Target, an MGMT family protein from Bacillota: MEPKNPSEPSFAQRVEEALLQVPPGRVVTYGGLALLAGRPRAARAVGMLMARNPYGELLPCHRVVSASGELSSRSFRQEQARRLRAEGVEVVDFHVDLSRYGWDGRSRS

Starting nanobody, numbered sequentially along the chain: QVQLVETGGGLVQPGGSLRLSCTASGFTFSLFSMTWYRQAPGKQRELVAVIGRGGDRRNYTDSVRGRFTISRDNTKNMVYLQMNSLKPEDTAVYYCNVLSDDSWGQGTQVTVSS

Predicted structure:
């Protein structure tokens, strides 16, 4: 049961906050979001939250990729690639080099 | 419990400006992303803007980008929405909230005269 919001964010809210913080030009994995949200083994739960996409255009879901750097939504891979490329991310065969573009949860500015 | 009080709405001419304020209590404000939503008559409540807990990350729907600015003051538990270049389609009741939360204030009415 997700805790109500009297004093601490729920897991879902922590995932949403972490996702909001991913800067343009960087990507994060489902497992990376789970780690940042405080449940490092919960990558599947993050994937389920992202699949519902309750965030619309306000959260940068396009910056989330698989553990190998593969674009995560096969039905939306073209649009995801376009948005990432517009932010300066190199996308080759629907794959992003995590060593170059992976974000570790720390601000670079 | 979460309490949210929205103020600053009013009647304004197209092209005008308003600044909305939201006072938040009942939770540790600085740990949460905050949002503004709006609801026009007969329509579903829609997300308008979001701001991260530190205030550095902000995002907006395309319909308001470039015209609206969300900000926050964690020392006062306040979130703001500066609305410029207002259009009739911005007419709605505006609500602040914690992202993905069910608790709602009364909202503040913004009316942009046709």
């Amino acid at each position: 049961m997700e805790p109500k919001n009297p004093s601490e964010p729920s897991f879902a809210q922590r995932v949403e906050e972490a996702l909001l913080q991913v800067p343009p030009g960087r990507v994060v994995t489902y497992g990376g979001l789970a780690l940042l949200a405080g449940r490092p083994r919960a990558a599947r739960a993050v994937g389920m939250l992202m699949a519902r996409n309750p965030y619309g255009e306000l959260l940068p879901c396009h910056r989330v990729v698989s553990a190998s750097g593969e674009l995560s939504s096969r039905s939306f891979r073209q649009e995801q690639a376009r948005r990432l490329r517009a932010e300066g991310v190199e996308v080759v065969d629907f794959h992003v080099d995590l060593s170059r573009y992976g974000w570790d949860g720390r601000s670079r500015s | 419990q979460v309490q949210l009080v929205e103020t600053g709405g009013g009647l304004v001419q197209p092209g005008g400006s308003l600044r909305l304020s939201c006072t938040a209590s009942g939770f540790t404000f600085s740990l949460f992303s905050m949002t503004w939503y709006r609801q026009a008559p007969g329509k579903q409540r829609e997300l308008v803007a979001v701001i991260g807990r530190g205030g550095d990350r902000r995002n907006y729907t395309d319909s308001v980008r470039g015209r609206f600015t969300i900000s926050r003051d964690n020392t006062k538990n306040m979130v703001y929405l500066q609305m410029n270049s207002l259009k009739p389609e911005d007419t709605a009741v505006y609500y602040c909230n914690v992202l993905s939360d069910d608790s709602w204030g009364q909202g503040t009415q913004v009316t942009v005269s046709s």

All structures and binding effects described here were computed, and none was observed experimentally.

## Variant 1: F32→W/R57→Q

In the binder's CDR1, F32 lay against target residues S7, E8, P9 and Q13. Its CDR2 residue R57 touched target L20, Q21 and P23 and hydrogen-bonded to the Q21 backbone. Against the starting design, the first baseline, predicted binding was far worse.

The variant could not be placed reliably on the target. Tryptophan may have been too bulky, or glutamine too short, but the two effects could not be separated.

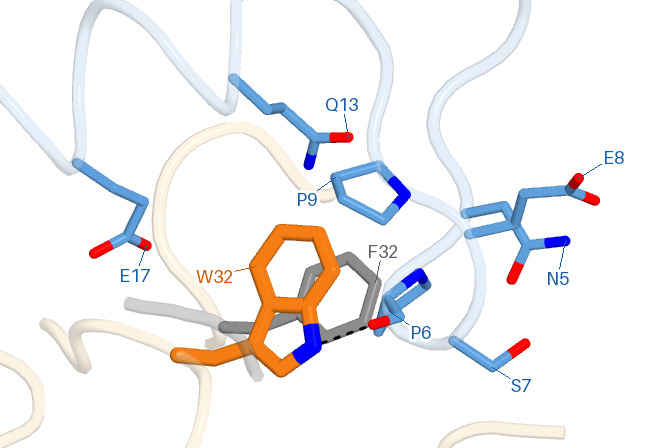
F32→W near target S7, E8, P9 and Q13, with the old side chain gray, the new one orange and target residues blue. These views use one predicted model apiece and draw its polar contacts as dashes; a bond that most other predictions lack is treated as absent in the text.

## Variant 2: F32→Y

This mutation added a hydroxyl to the binder ring that rested on target S7–P9 and Q13. The model expected binding to fall, and the starting design remained the baseline.

Again no dependable pose emerged, leaving no contacts to explain the loss. A hydroxyl can be costly to bury, which may have contributed.

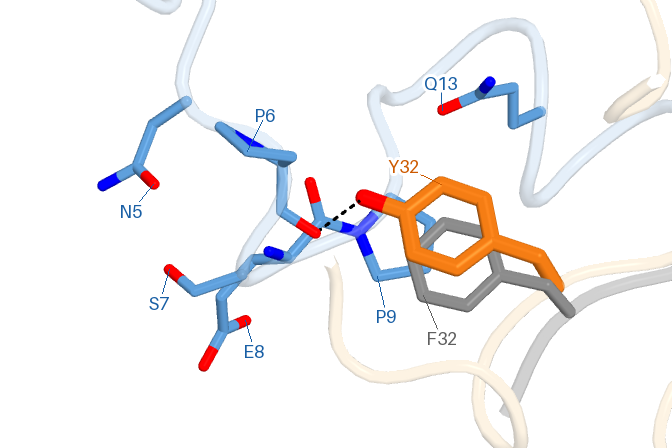
F32→Y beside target N5–P9 and Q13.

## Variant 3: S33→A

Binder S33, in CDR1, hydrogen-bonded to E17 on a target helix. The computed call for alanine was better, and this variant became the baseline.

A33 only grazed E17, so the contacts did not explain the gain. Possibly the serine's bond had not repaid the cost of stripping water from two polar groups.

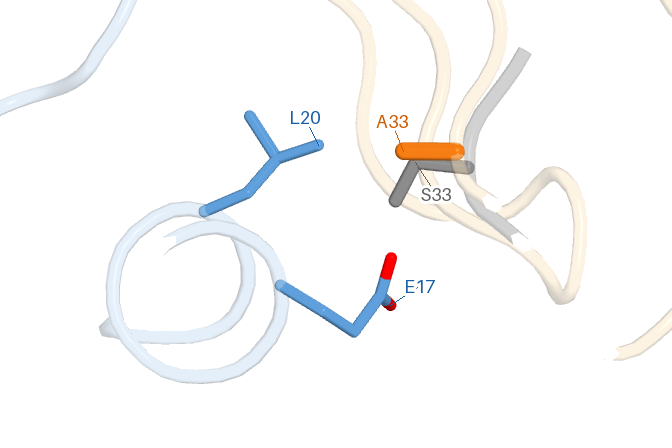
S33→A near target E17 and L20.

## Variant 4: L31→I/L99→N

Binder L31, in CDR1, touched target P9. In CDR3, L99 leaned on target E16 and Y55, while its backbone hydrogen-bonded to Q13. Relative to the baseline, the pair was predicted to bind far worse and was dropped.

Its position on the target was uncertain. Asparagine would have removed a nonpolar surface beside the Y55 ring, and isoleucine would have moved a branch closer to the CDR1 backbone. Either could have mattered.

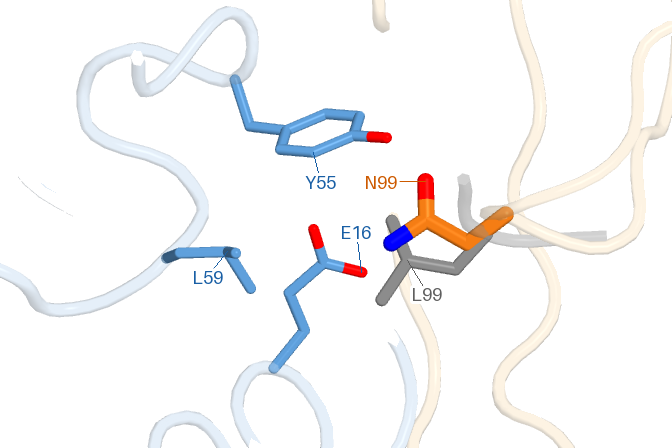
L99→N near target E16, Y55 and L59, with the variant overlaid on the earlier design's pose.

## Variant 5: G52→S

Binder G52, in CDR2, made only faint contact with target E17, L20 and Q21. With serine there, the model expected binding to rise, and G52→S joined S33→A in the baseline.

S52 touched the same residues just as lightly. Elsewhere, binder D56 gained a hydrogen bond to target Q21, while binder R57 left target P23 and the backbone of binder S100 lost its bond to target Y55. The benefit was probably indirect, perhaps because replacing a flexible glycine steadied CDR2.

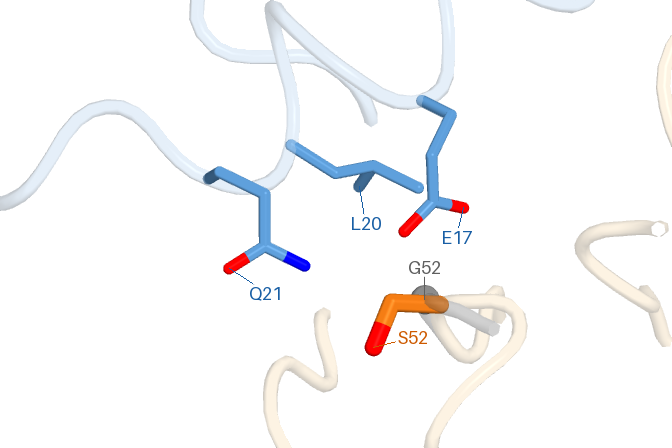
G52→S facing target E17, L20 and Q21.

## Variant 6: F32→Y/R57→V

Binder F32 now covered target P6–P9 and Q13, and binder R57 lay along target L20 and Q21, bonding to the Q21 backbone. The computed call was essentially no difference, so the baseline stayed.

Y32 hydrogen-bonded to the target backbone at N5, P6 and E8 and still rested on P9 and Q13. V57 gave up the arginine's bond, kept target L20 and Q21, and also met target R108. Since tyrosine alone had been unfavorable, valine may have offset it, although the baseline had changed in between.

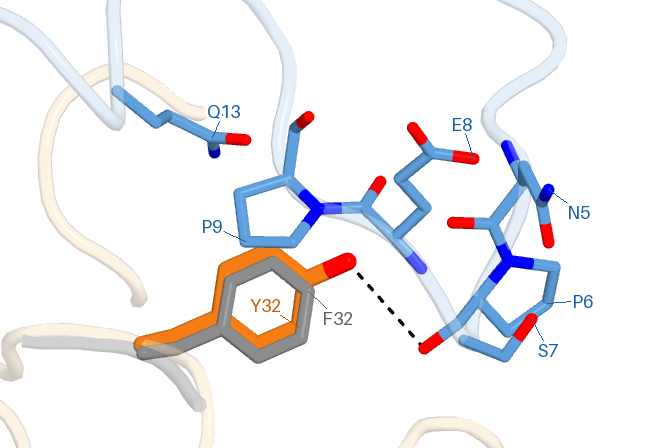
F32→Y alongside target N5–P9 and Q13.

## Variant 7: F32→H

Histidine put a smaller, more polar ring in place of binder F32, which spanned target P6–P9 and Q13. Compared with the baseline, predicted binding was worse, and phenylalanine was kept.

H32 hydrogen-bonded to the target's S7 backbone but retained packing only with P9. Binder T28 also gained a bond to that backbone, while binder F27 lost target P6. The new bonds apparently did not make up for the reduced coverage of this proline-containing loop.

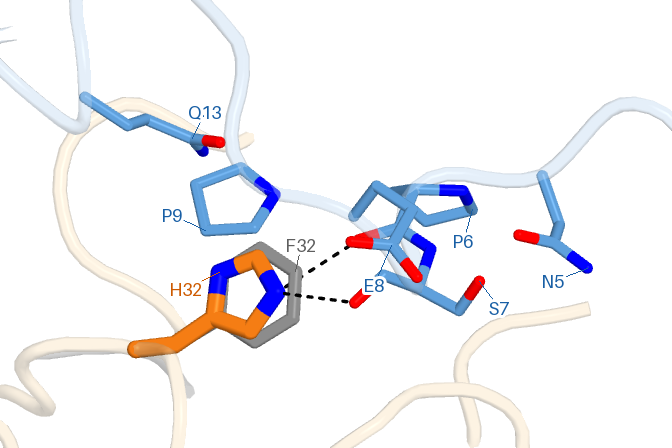
F32→H next to target N5–P9 and Q13.

## Variant 8: S100→Y

Binder S100, in CDR3, hydrogen-bonded to E16 on the target helix. For tyrosine, the model expected binding to fall sharply, and the baseline was unchanged.

Y100 lay against target E16 and P54 and bonded to the backbone of P54 and Y55, but the hydrogen bond to E16 was gone. A short hydroxyl side chain seemed to suit that carboxylate better than a large ring did.

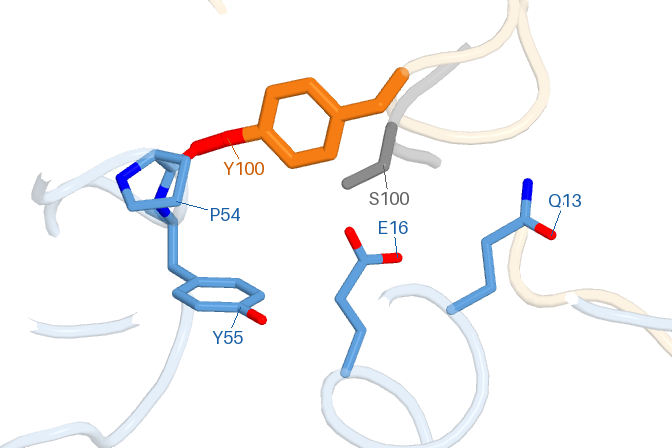
S100→Y among target Q13, E16, P54 and Y55.

## Variant 9: V50→F/S100→L

Binder V50, in CDR2, sat against two target leucines, L20 and L58, and binder S100 bonded to target E16. The computed call was far worse, and neither mutation was kept.

The nanobody shifted on the target. F50 reached only L20, and binder D56 lost its bond to target Q21. L100 touched target A12, E16 and Y55 and bonded to Y55 through its own backbone, but had no hydroxyl for E16. Added bulk at either site may have displaced the binder.

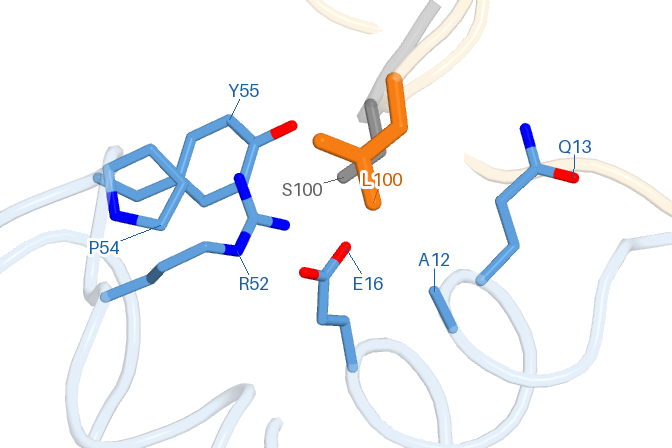
S100→L near target A12, Q13, E16, R52, P54 and Y55.

## Variant 10: F32→Y/S100→Y

Tyrosine replaced both binder F32, which covered target P6–P9 and Q13, and binder S100, the hydrogen-bond partner of target E16. Against the baseline, predicted binding was far worse, so the pair was set aside.

Y32 bonded to the target backbone at P6, S7 and E8 and touched P6, P9 and Q13. Y100 rested on target E16 and Y55 without hydrogen-bonding to either. S100→Y had caused a large predicted drop by itself, so it could have accounted for much of this one.

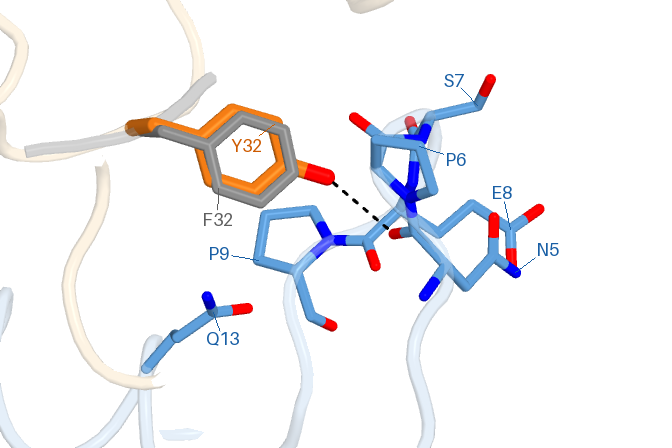
F32→Y near target N5–P9 and Q13.

## Variant 11: F32→G/N59→S

Binder F32 lay over target P6–P9 and Q13. In CDR2, N59 touched target L58 and hydrogen-bonded to the backbone of E57 and L58. The model expected binding to fall steeply, and the baseline stood.

G32 made only marginal contact with Q13. Binder L31 picked up target S7 and E8, but the backbone of binder L99 lost its bond to Q13. S59 kept both interactions with L58 and lost the one with E57. Removing the ring was probably costly, though the serine may have contributed.

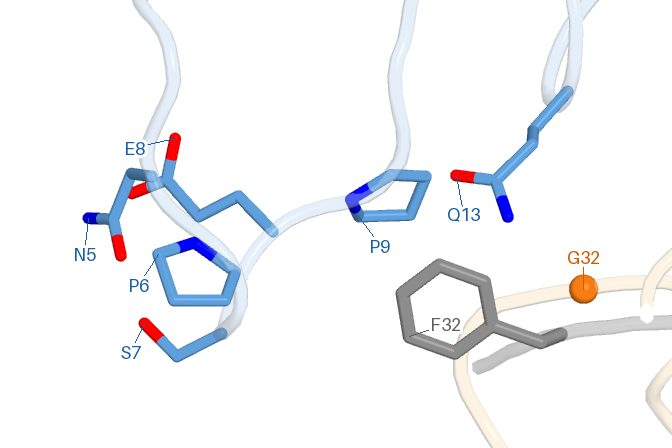
F32→G beside target N5–P9 and Q13.

## Variant 12: S52→K/V98→I

Binder S52 only brushed target E17, L20 and Q21, and binder V98, in CDR3, was similarly peripheral to target Q13. The computed call was far worse, and both mutations were discarded.

No trustworthy pose was found. Light contact need not mean spare room, and a long lysine may not have fitted against the helix despite the nearby acidic E17. The isoleucine's role remained unknown.

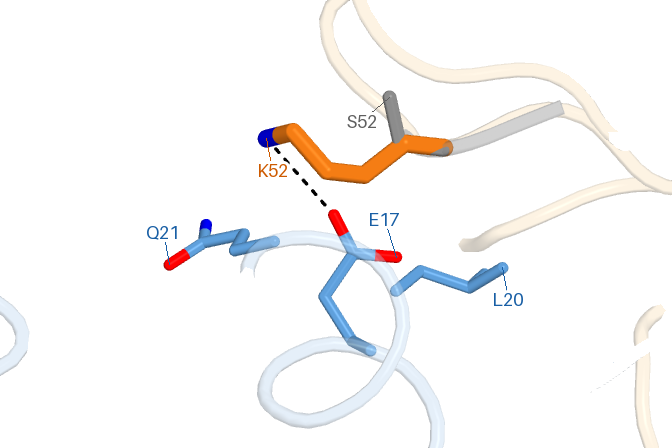
S52→K near target E17, L20 and Q21.

## Variant 13: R53→N

Binder R53, in CDR2, rested against target E17 and hydrogen-bonded to it through its own backbone. Relative to the baseline, predicted binding was about equivalent, and arginine stayed.

N53 preserved both interactions. Because the bond came from the main chain, the positive charge appeared to matter little, even beside a glutamate.

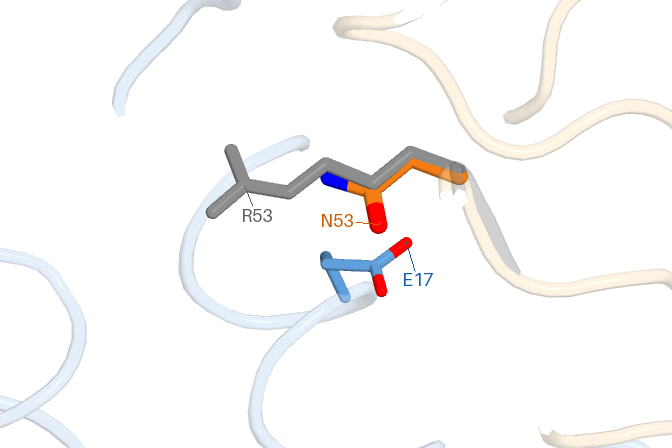
R53→N next to target E17.

## Variant 14: D56→N/R57→V

In the binder's CDR2, D56 hydrogen-bonded to target Q21, while R57 lay on target L20 and Q21 and bonded to the Q21 backbone. The model expected binding to rise, and the variant became the baseline.

N56 kept the bond to Q21. V57 kept the contacts with L20 and Q21 but not the backbone bond, and binder S100 regained its backbone bond to target Y55. Two neutral side chains may have been cheaper to desolvate against this uncharged patch. Neither mutation was tested alone, so the credit went to the pair.

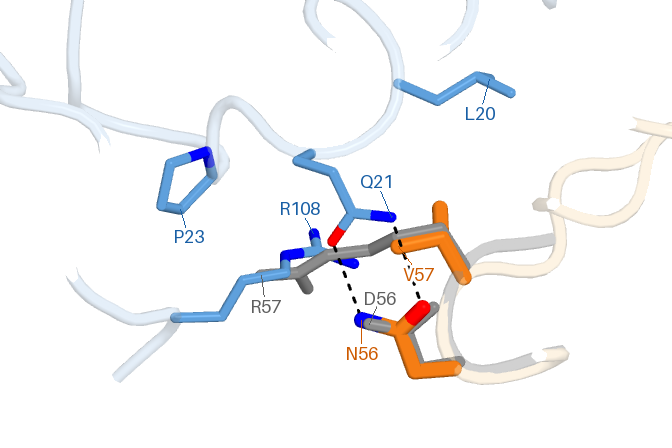
D56→N/R57→V near target L20, Q21, P23 and R108.

## Variant 15: S100→Y

In the new baseline, binder S100 hydrogen-bonded to target E16 and Y55 through its side chain, and to Y55 through its backbone too. The computed call for tyrosine was far worse, and serine was retained.

Y100 touched target A12, E16, P54 and Y55 but made none of those bonds. Binder N59 gained a bond to the target's E57 backbone. As in variant 8, broader contact seemed a poor trade for the serine's short-range polar interactions.

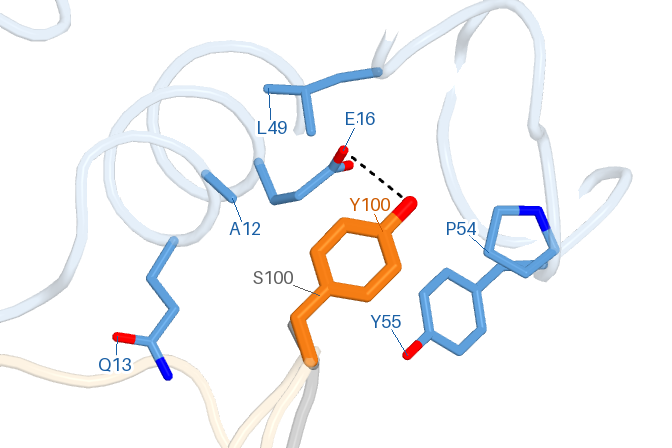
S100→Y among target A12, Q13, E16, L49, P54 and Y55.

## Variant 16: R53→K

Lysine preserved the charge of binder R53, which lay against target E17 and bonded to it through the main chain. Against the baseline, predicted binding was about the same, and the mutation was not adopted.

K53 kept both interactions, while binder F32 lost touch with target S7. Together with the asparagine result, this suggested that the backbone mattered more here than the side chain.

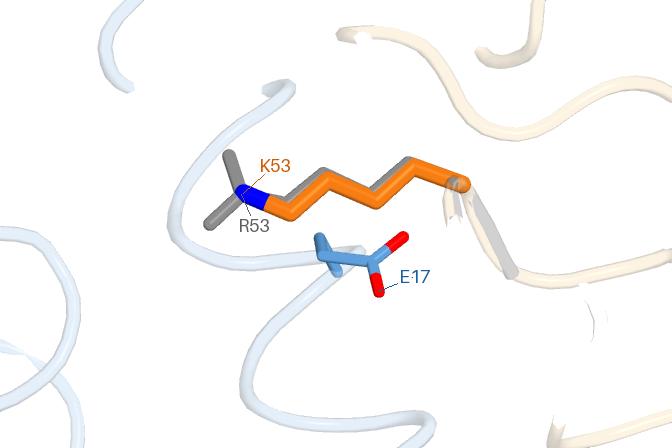
R53→K beside target E17.

## Final design and target preferences

The best design was variant 14, carrying S33→A/G52→S/D56→N/R57→V. It was predicted to bind far better than the start, with a confidently modelled interface.

Final sequence: QVQLVETGGGLVQPGGSLRLSCTASGFTFSLFAMTWYRQAPGKQRELVAVISRGGNVRNYTDSVRGRFTISRDNTKNMVYLQMNSLKPEDTAVYYCNVLSDDSWGQGTQVTVSS

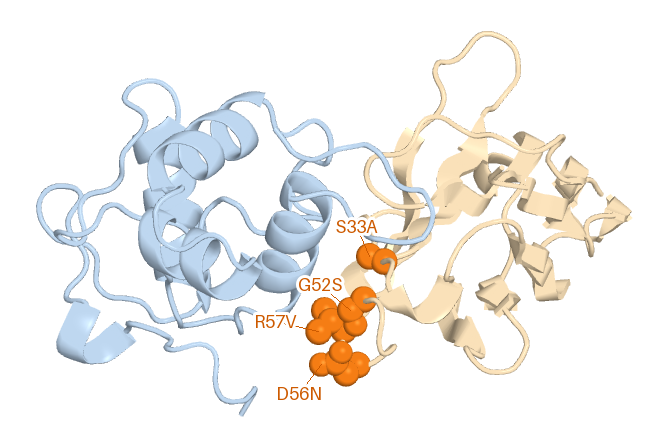
The final complex, with the target pale blue, the binder pale orange and side chains that differ from the start as orange spheres.

The predictions favored a binder that covered the target's P6–P9 loop, the Q13–Q21 helix face and the loop bearing Y55 and L58. Over the first loop they preferred phenylalanine at binder position 32, flanked by F27, T28 and L31. More polar rings added backbone bonds without a predicted gain.

Along the helix, they favored small residues at binder positions 33 and 52, alanine and serine respectively, and the neutral N56/V57 pair against target L20 and Q21. Binder position 53 bonded to target E17 through its backbone and accepted arginine, lysine or asparagine.

Near the second loop, binder L47, V50 and T61 met target L58, and binder N59 bonded to its backbone. Binder L99 lay on target E16 and Y55, and position 100 favored a small hydroxyl side chain able to bond to both.

The predictions argued most clearly against bulk at binder position 100, and also against replacing F32. Large residues at binder positions 50 and 52 and a polar one at 99 looked risky, though these were tried only alongside other mutations.